Side-chain chemistry of a minibinder against a CENP-V/GFA domain-containing protein

This site on a CENP-V/GFA domain-containing protein mixes aromatic and aliphatic side chains with amides and charges, spread over strands and loops. The problem for a binder, here a helical one of 73 residues, is to cover the nonpolar surface without leaving polar groups cut off from water and unpaired.

Target sequence: MKNKYYGSCLCGKVRFEVEGEFDQFYLCHCEHCRKDTGSAHSANLFSSSACLKWVVGEDKVKTFNLFPTQHVKSFCVDCGSALPNLQMEGKLLVVPAGSLNGDVAMAPNAHIFVSSKADWDNDLENLPKLERLPG

Starting binder sequence: STEAAMLLRARRTSKNPNAVRRLLKRLFDRMMAKKAAKGGRGSKANKANEKAFRELIVIAFLESQHHPIDPNQ

This is the structural model for those sequences.
């Protein structure tokens, strides 16, 4: 049985399915990924074999290409949240891990481009781990 | 596999990551066409080669993503 994953944007107006297998899962600390996400790194799953299907709201998906780089961001025009995109003339599917509902059952393979990581991203894994808010 | 090892060596020594990415794409397309001609079945070694190429495609894409596209090439 092939794996099937479901996902959506934050507002729920875009919903999608991914059927197949992911090849790699990377946490990218490059400057473009930090600006794209507003965070320490992106978290993307990659597949050259999985199929993406837009279930609802494909007309609300917009794709931005940062020329002259190859950086691409697909997002919901209503809420801004990141959504899957296709690269390499449709041969490579890129899925923001946070856009998937539920567990992925796959751990990231590596942090990449750590030479350009944020100065506040020095030792995140050693911060206190609170179940709720402090206090 | 010998093909994956050759491509990885070329990637490490190439000054043009887009050229390596295009070579990987061509070799991957050839492998998939060969697999389709056999009805999609493969040996354990062929499946390992396919997995390695899919992983190398991701690496090559990410490397190319950090170089600007030259509009005159």
């Amino acid at each position: 049985m092939k794996n099937k994953y479901y996902g959506s944007c934050l507002c729920g107006k875009v919903r999608f399915e991914v059927e197949g297998e992911f090849d790699q899962f990377y946490l990218c600390h490059c400057e473009h990924c930090r600006k794209d996400t507003g965070s320490a790194h992106s978290a993307n799953l990659f597949s050259s074999s999985a199929c993406l299907k837009w279930v609802v709201g494909e007309d609300k998906v917009k794709t931005f290409n940062l020329f002259p780089t190859q950086h691409v961001k697909s997002f919901c025009v209503d809420c801004g949240s990141a959504l899957p995109n296709l690269q390499m003339e449709g041969k490579l599917l890129v899925v923001p891990a946070g856009s998937l509902n539920g567990d992925v059952a796959m751990a990231p393979n590596a942090h990449i481009f750590v030479s350009s990581k944020a100065d506040w991203d020095n030792d995140l894994e050693n911060l206190p781990k609170l179940e709720r808010l402090p206090g | 596999s010998t093909e994956a090892a050759m491509l990885l060596r070329a990637r490490r020594t190439s000054k043009n990551p887009n050229a390596v990415r295009r070579l990987l794409k061509r070799l991957f397309d050839r492998m998939m066409a060969k697999k389709a001609a056999k009805g999609g079945r493969g040996s354990k070694a062929n499946k390992a080669n396919e997995k390695a190429f899919r992983e190398l495609i991701v690496i090559a894409f990410l490397e190319s993503q950090h170089h600007p596209i030259d509009p005159n090439q």

All structures and outcomes here are computed, and none has been checked by experiment. Each variant is compared with the parent sequence, meaning the best design up to that point.

1. Q: What follows from F to Q at position 61, in the binder's helix 3?

A: The variant comes out behind in the prediction and is set aside. F61 lies among target F46, Q87, M88 and L92, whereas the Q61 binder cannot be placed reliably. An amide is probably a poor match for this largely nonpolar patch.

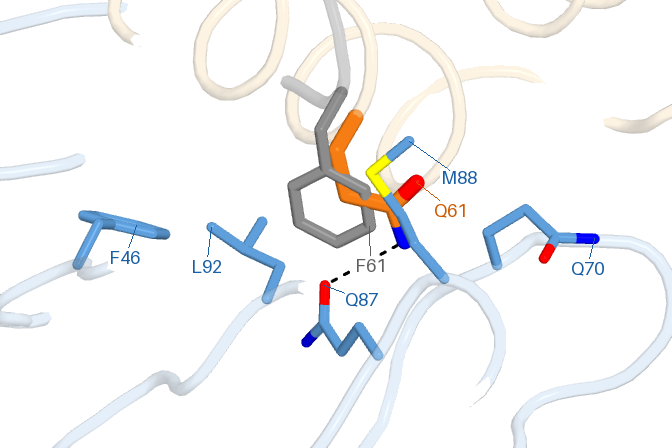
F to Q at position 61, with the old side chain gray, the new one orange, and target F46, Q70, Q87, M88 and L92 blue. Each close-up shows one of several predicted models, with close polar atoms joined by dashes; the text follows the consensus of the predictions, so the two can differ.

2. Q: How does helix 3 take F to Y at position 61 with H to V at position 66?

A: The pair is predicted to be harmless, and the parent sequence stays. Y61 keeps the phenylalanine's partners and adds target Q70, while V66 still meets target C30 and F113. The binder shifts, trading the salt bridges of its K25 and D29 for one between its R54 and target D23. Keeping a six-membered aromatic ring may be what preserves the fit at 61.

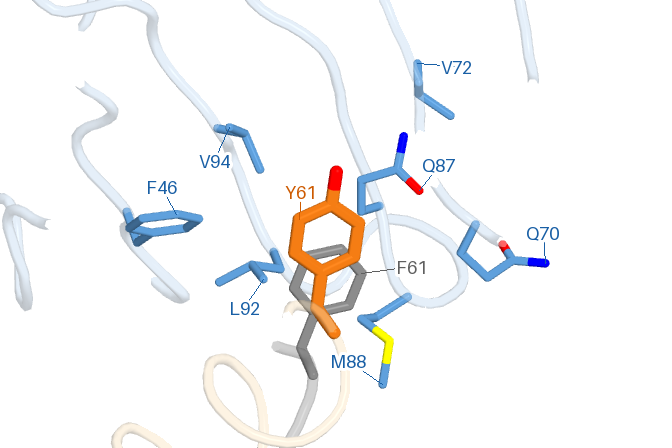
F to Y at position 61, with target residues including F46, Q70, M88 and L92.

3. Q: What is the effect of I to F at position 57, in helix 3?

A: This variant is predicted to bind far more tightly and becomes the parent sequence. I57 touches target M88, but F57 reaches target K91 as well. Binder R21, L24 and F28 also gain contacts with target Q70, M88 and K91 respectively, though binder V58 leaves target Y26. The broad ring plausibly covers the methionine and the lysine's hydrocarbon stem, helping helix 2 settle alongside.

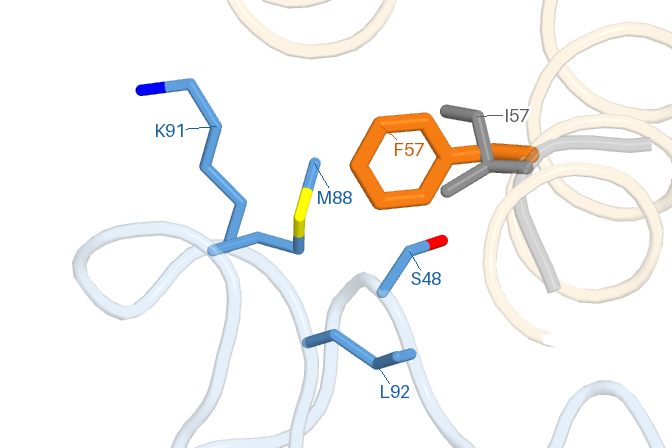
I to F at position 57, beside target S48, M88, K91 and L92.

4. Q: In helix 2, what comes of R to T at position 21 with K to R at position 25?

A: The calculation strongly disfavors the pair, and it is dropped. R21 rests against target Q70 and M88, while the shorter T21 only grazes M88. R25 keeps target M88 but loses K25's contacts with target E89 and K91, salt bridge included, despite having the same charge. Either substitution could be responsible.

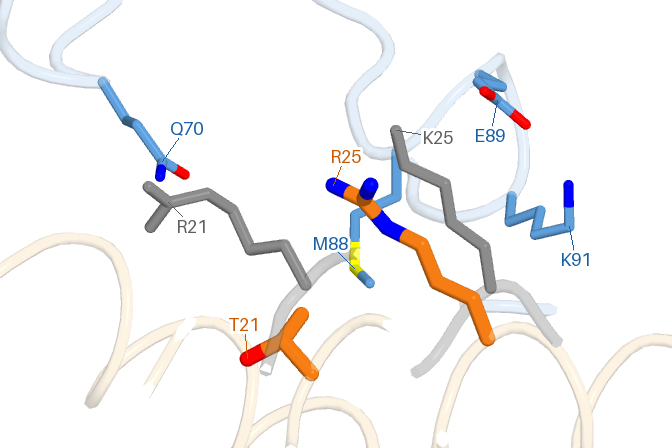
R to T at position 21 and K to R at position 25, with target Q70, M88, E89 and K91.

5. Q: How does L to V at position 24, in helix 2, fare with F to E at position 61?

A: The variant falls far behind in the prediction and is discarded. In the parent sequence both residues touch target M88, and F61 also meets target Q87 and L92. No dependable complex emerges afterward. The cost of burying a carboxylate is a likely cause, though V24 may contribute.

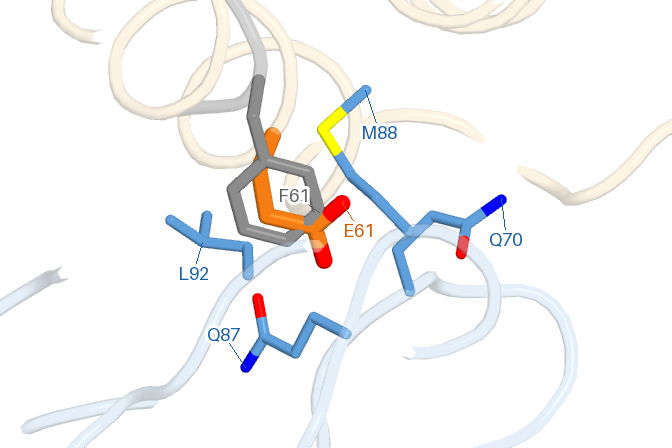
F to E at position 61, with target Q70, Q87, M88 and L92.

6. Q: What about E to K at position 55 with H to Q at position 66, both in helix 3?

A: Predicted binding is about the same, so the parent sequence stands. K55 lies against target Q24, which E55 only brushes, while Q66 keeps target F113 and loses target C30. The substitutions may each be neutral, or they may offset one another.

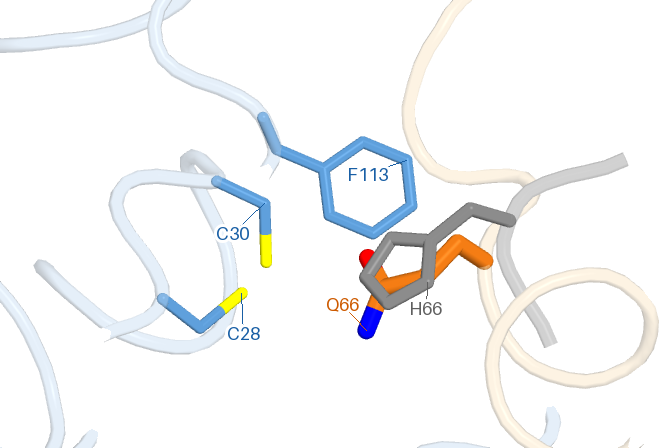
H to Q at position 66, near target C28, C30 and F113.

7. Q: What happens in helix 2 with N to Y at position 18 and R to Y at position 21?

A: Much weaker binding is predicted, and neither is kept. N18 skims target Q70 and R21 contacts target Q70 and M88, but the variant has no trustworthy placement. Two rigid rings may fit poorly where more slender polar side chains sit.

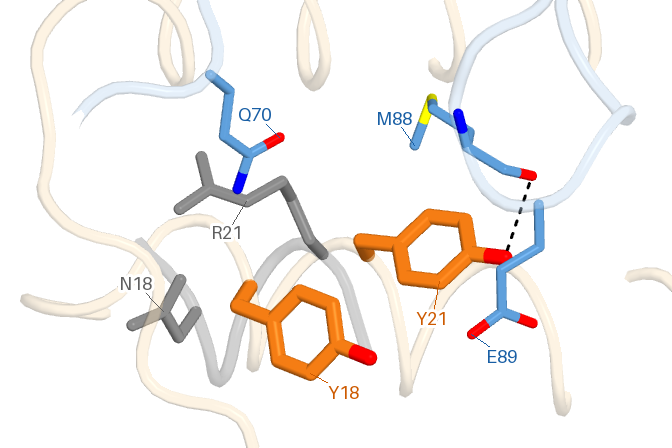
N to Y at position 18 and R to Y at position 21, with target Q70, M88 and E89.

8. Q: How does the calculation treat K to I at position 25?

A: It is neither favored nor disfavored, and K25 stays. I25 retains contact with target M88, E89 and K91 but cannot form the salt bridge to E89. Meanwhile binder N18 and R21 gain hydrogen bonds to target Q70. The bridge appears dispensable here, perhaps because the nonpolar contact survives or the new bonds compensate.

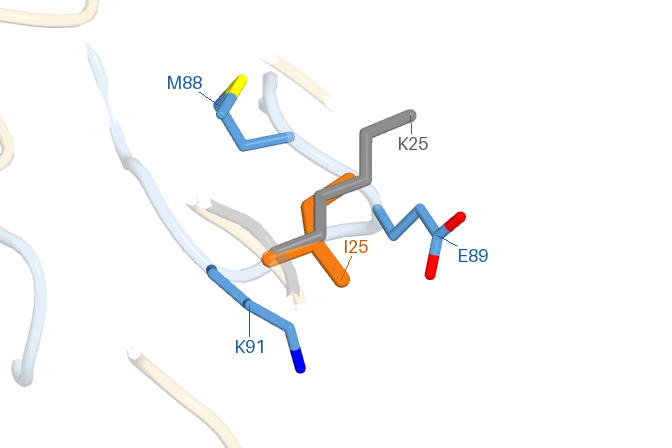
K to I at position 25, beside target M88, E89 and K91.

9. Q: What results from R to S at position 21 with F to E at position 28, both in helix 2?

A: The pair is predicted to be very harmful and is left behind. In the parent sequence, R21 reaches target Q70 and M88, and F28 lies along target K91. The variant's binding geometry is uncertain. Lost reach and lost nonpolar surface are both plausible causes, and an acid near the lysine evidently brings no rescue.

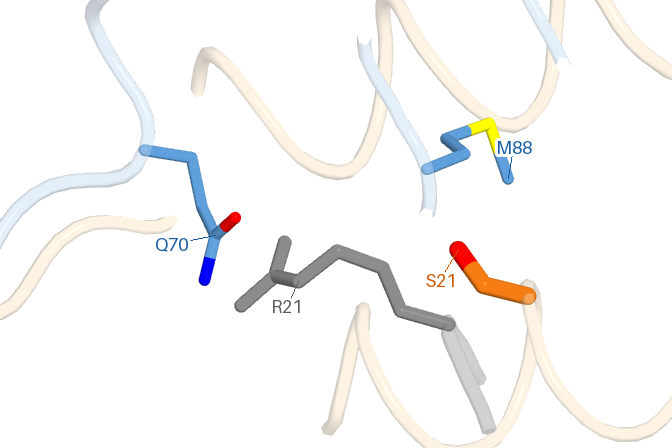
R to S at position 21, with target Q70 and M88.

10. Q: Where does F to H at position 61 with H to Q at position 66 rank?

A: It comes out behind in the prediction and is not adopted. H61 keeps target M88 and L92 and hydrogen-bonds to target Q87, as binder Q65 now does. However, Q66 loses target C30, binder R21 loses target M88, and binder K25 and F57 lose target K91. The added polar bonds seem not to repay the lost packing.

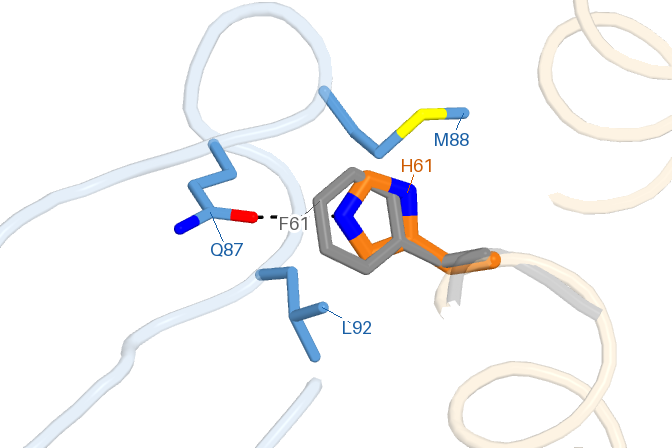
F to H at position 61, with target Q87, M88 and L92.

11. Q: What does F to L at position 57 do?

A: The variant is predicted to bind far more weakly, so F57 remains. Like the earlier isoleucine, leucine touches target M88 without reaching target K91. Hydrogen bonds to target Q70 also rearrange, with binder N18 and S64 gaining them and Q65 losing its own. Hydrophobicity alone appears insufficient without the ring's reach and flat face.

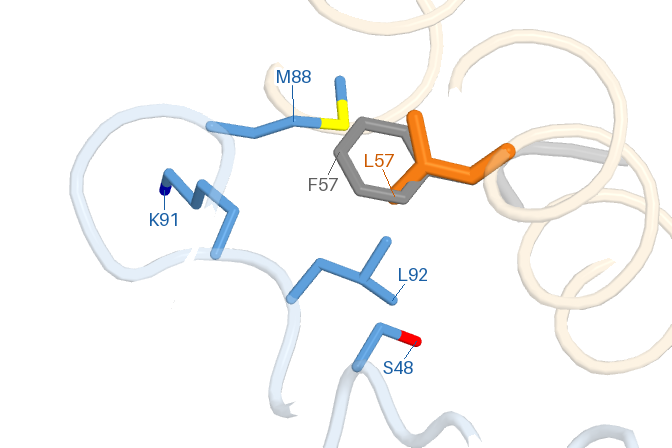
F to L at position 57, beside target S48, M88, K91 and L92.

12. Q: What is the outcome of M to Q at position 32, in helix 2?

A: The prediction is essentially unchanged, as is the parent sequence. Neither side chain makes lasting contact with the target, which probably explains the indifference.

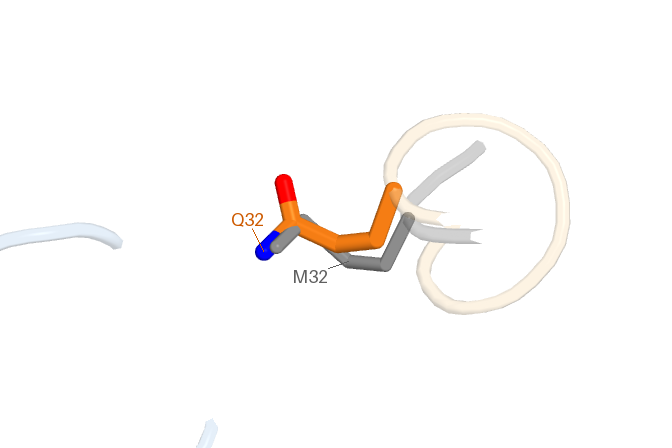
M to Q at position 32, with no target residue near enough to draw.

13. Q: How do F to S at position 28 and, in helix 3, L to I at position 62 perform together?

A: They are heavily disfavored by the calculation and are not retained. S28 still touches target K91, and I62 adds target I112 and F113 to the leucine's partners, Y26 and F46. Binder R54 gains a salt bridge to target D23 but loses its bond to the backbone of target S48, while binder K25 loses packing against target E89 and K91. These mixed changes do not clearly explain so large a decline.

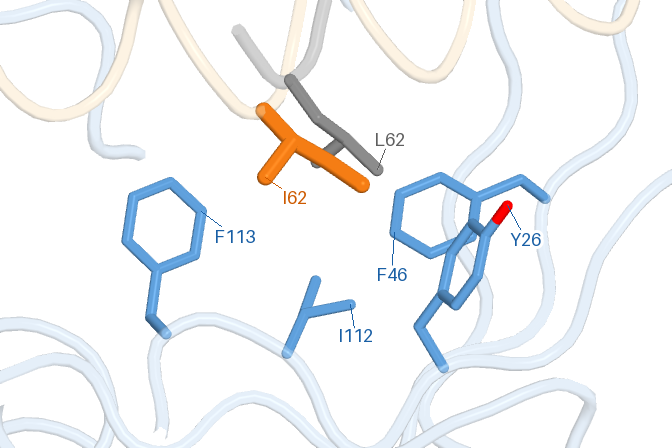
L to I at position 62, with target Y26, F46, I112 and F113.

14. Q: What follows from R to Y at position 54, in helix 3?

A: Predicted binding is far weaker, and R54 is kept. The arginine hydrogen-bonds to target S48, including its backbone, and lies against target S49. Y54 merely touches S48. A flexible side chain with several hydrogen-bond donors likely suits this polar loop better than a stiff phenol.

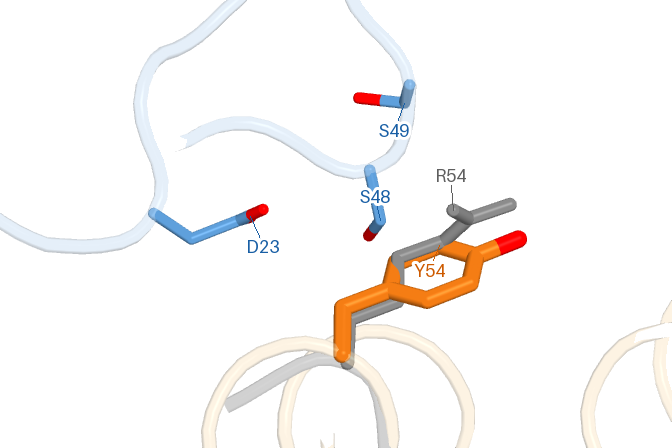
R to Y at position 54, near target D23, S48 and S49.

15. Q: How does F to H at position 61 fare alone?

A: It comes out far behind in the prediction, leaving F61 in place. The phenylalanine sits against target Q87, M88 and L92, whereas the H61 binder finds no convincing position. The smaller, more polar ring probably suits this patch poorly. The contacts do not explain why the loss is milder alongside Q66 in variant 10.

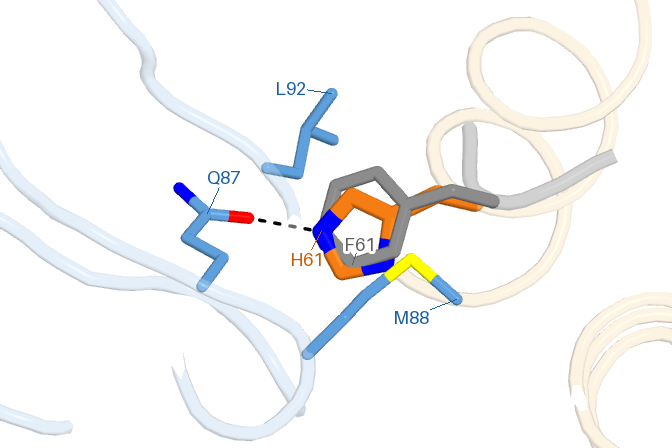
F to H at position 61, beside target Q87, M88 and L92.

16. Q: What comes of L to A at position 24 with E to K at position 55?

A: The calculation strongly favors the pair, and both enter the parent sequence. A24 has only a faint contact with target M88 where L24 has a full one, and K55 meets target Q24 more fully than E55. Binder N18 and R21 gain hydrogen bonds to target Q70, and binder R54 reaches target D23. A smaller residue at 24 may let the helices settle differently. K55 brings no net gain alongside Q66 in variant 6, but neither substitution is tested alone, so the credit belongs to the pair.

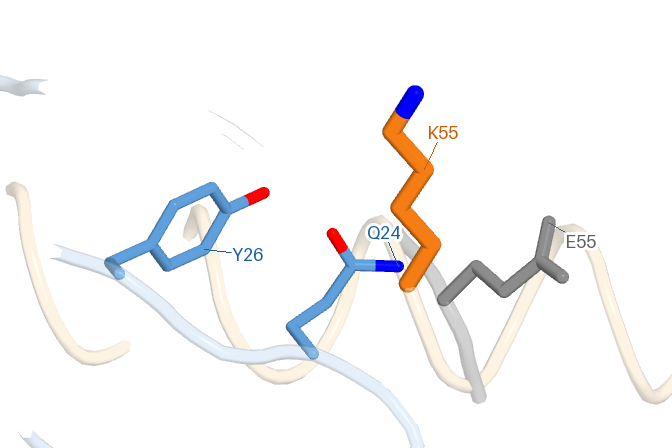
E to K at position 55, with target Q24 and Y26.

17. Q: What is the effect of D to E at position 29, in helix 2, with F to I at position 61?

A: This variant is predicted to bind much more weakly and is set aside. E29 keeps the salt bridge to target K91 but brings its charge close to target E89. I61 holds target M88 and L92 while losing target F46 and Q87, and binder F57 loses target L92. Charge repulsion and an incompletely covered patch could both contribute.

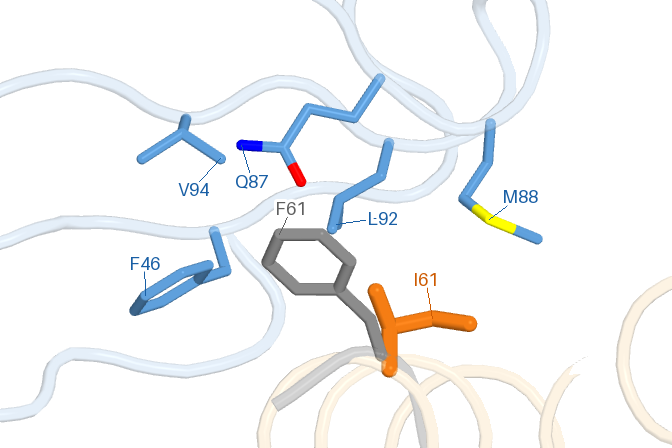
F to I at position 61, with target F46, Q87, M88, L92 and V94.

18. Q: What does G to L at position 42, in a binder loop, do?

A: It is predicted to be harmless but is not carried forward. Neither residue engages the target consistently, so the added side chain presumably has nothing there to cover.

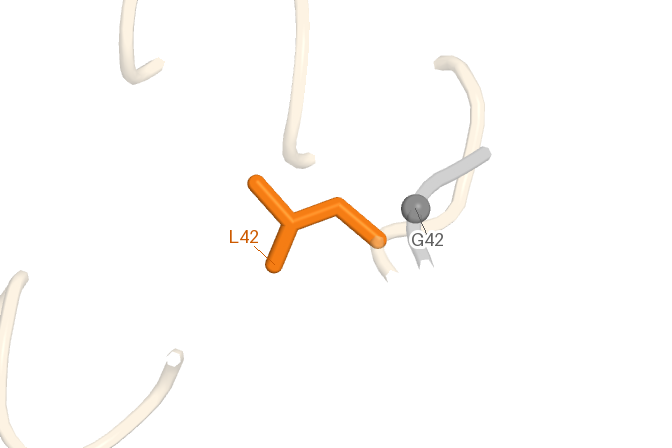
G to L at position 42, with no target residue close enough to show.

19. Q: How does H to F at position 67, in the loop after helix 3, compare?

A: It comes out level in the prediction, and H67 stays. A backbone hydrogen bond with target Q70 gives way to a glancing contact, suggesting that this particular bond matters little.

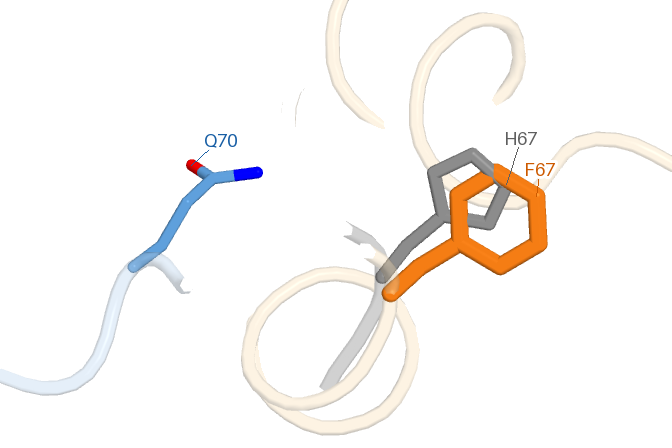
H to F at position 67, beside target Q70.

The best design overall is variant 16, which is predicted to bind far more tightly than the start and has a confidently modelled interface. It carries L to A at position 24, E to K at position 55 and I to F at position 57.

Final binder sequence: STEAAMLLRARRTSKNPNAVRRLAKRLFDRMMAKKAAKGGRGSKANKANEKAFRKLFVIAFLESQHHPIDPNQ

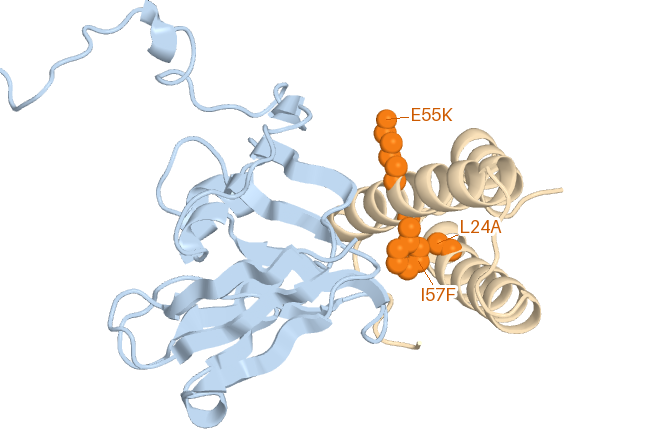
The final complex, with the target pale blue, the binder pale orange and the side chains that differ from the start as orange spheres.

For this target, the predictions favor two aromatic rings on binder helix 3: F57 against target M88 and K91, and F61 against target F46, Q87, M88 and L92. Tyrosine at 61 is tolerated in the one pairing tried. Binder V58 and L62 extend the nonpolar surface over target Y26 and F46. Around this core, the favored design uses long polar side chains, with R54 bonding to target S48 and R21 to target Q70, and combines a small A24 with K55. Binder F28 and D29 flank target K91, while binder positions 32, 42, 66 and 67 appear more permissive and 25 accepts isoleucine.

The calculations disfavor isoleucine or leucine at 57, glutamine or histidine at 61, and tyrosine at 54. They also argue against glutamate or isoleucine at 61 and against replacing R21 or F28, although that evidence comes only from paired substitutions.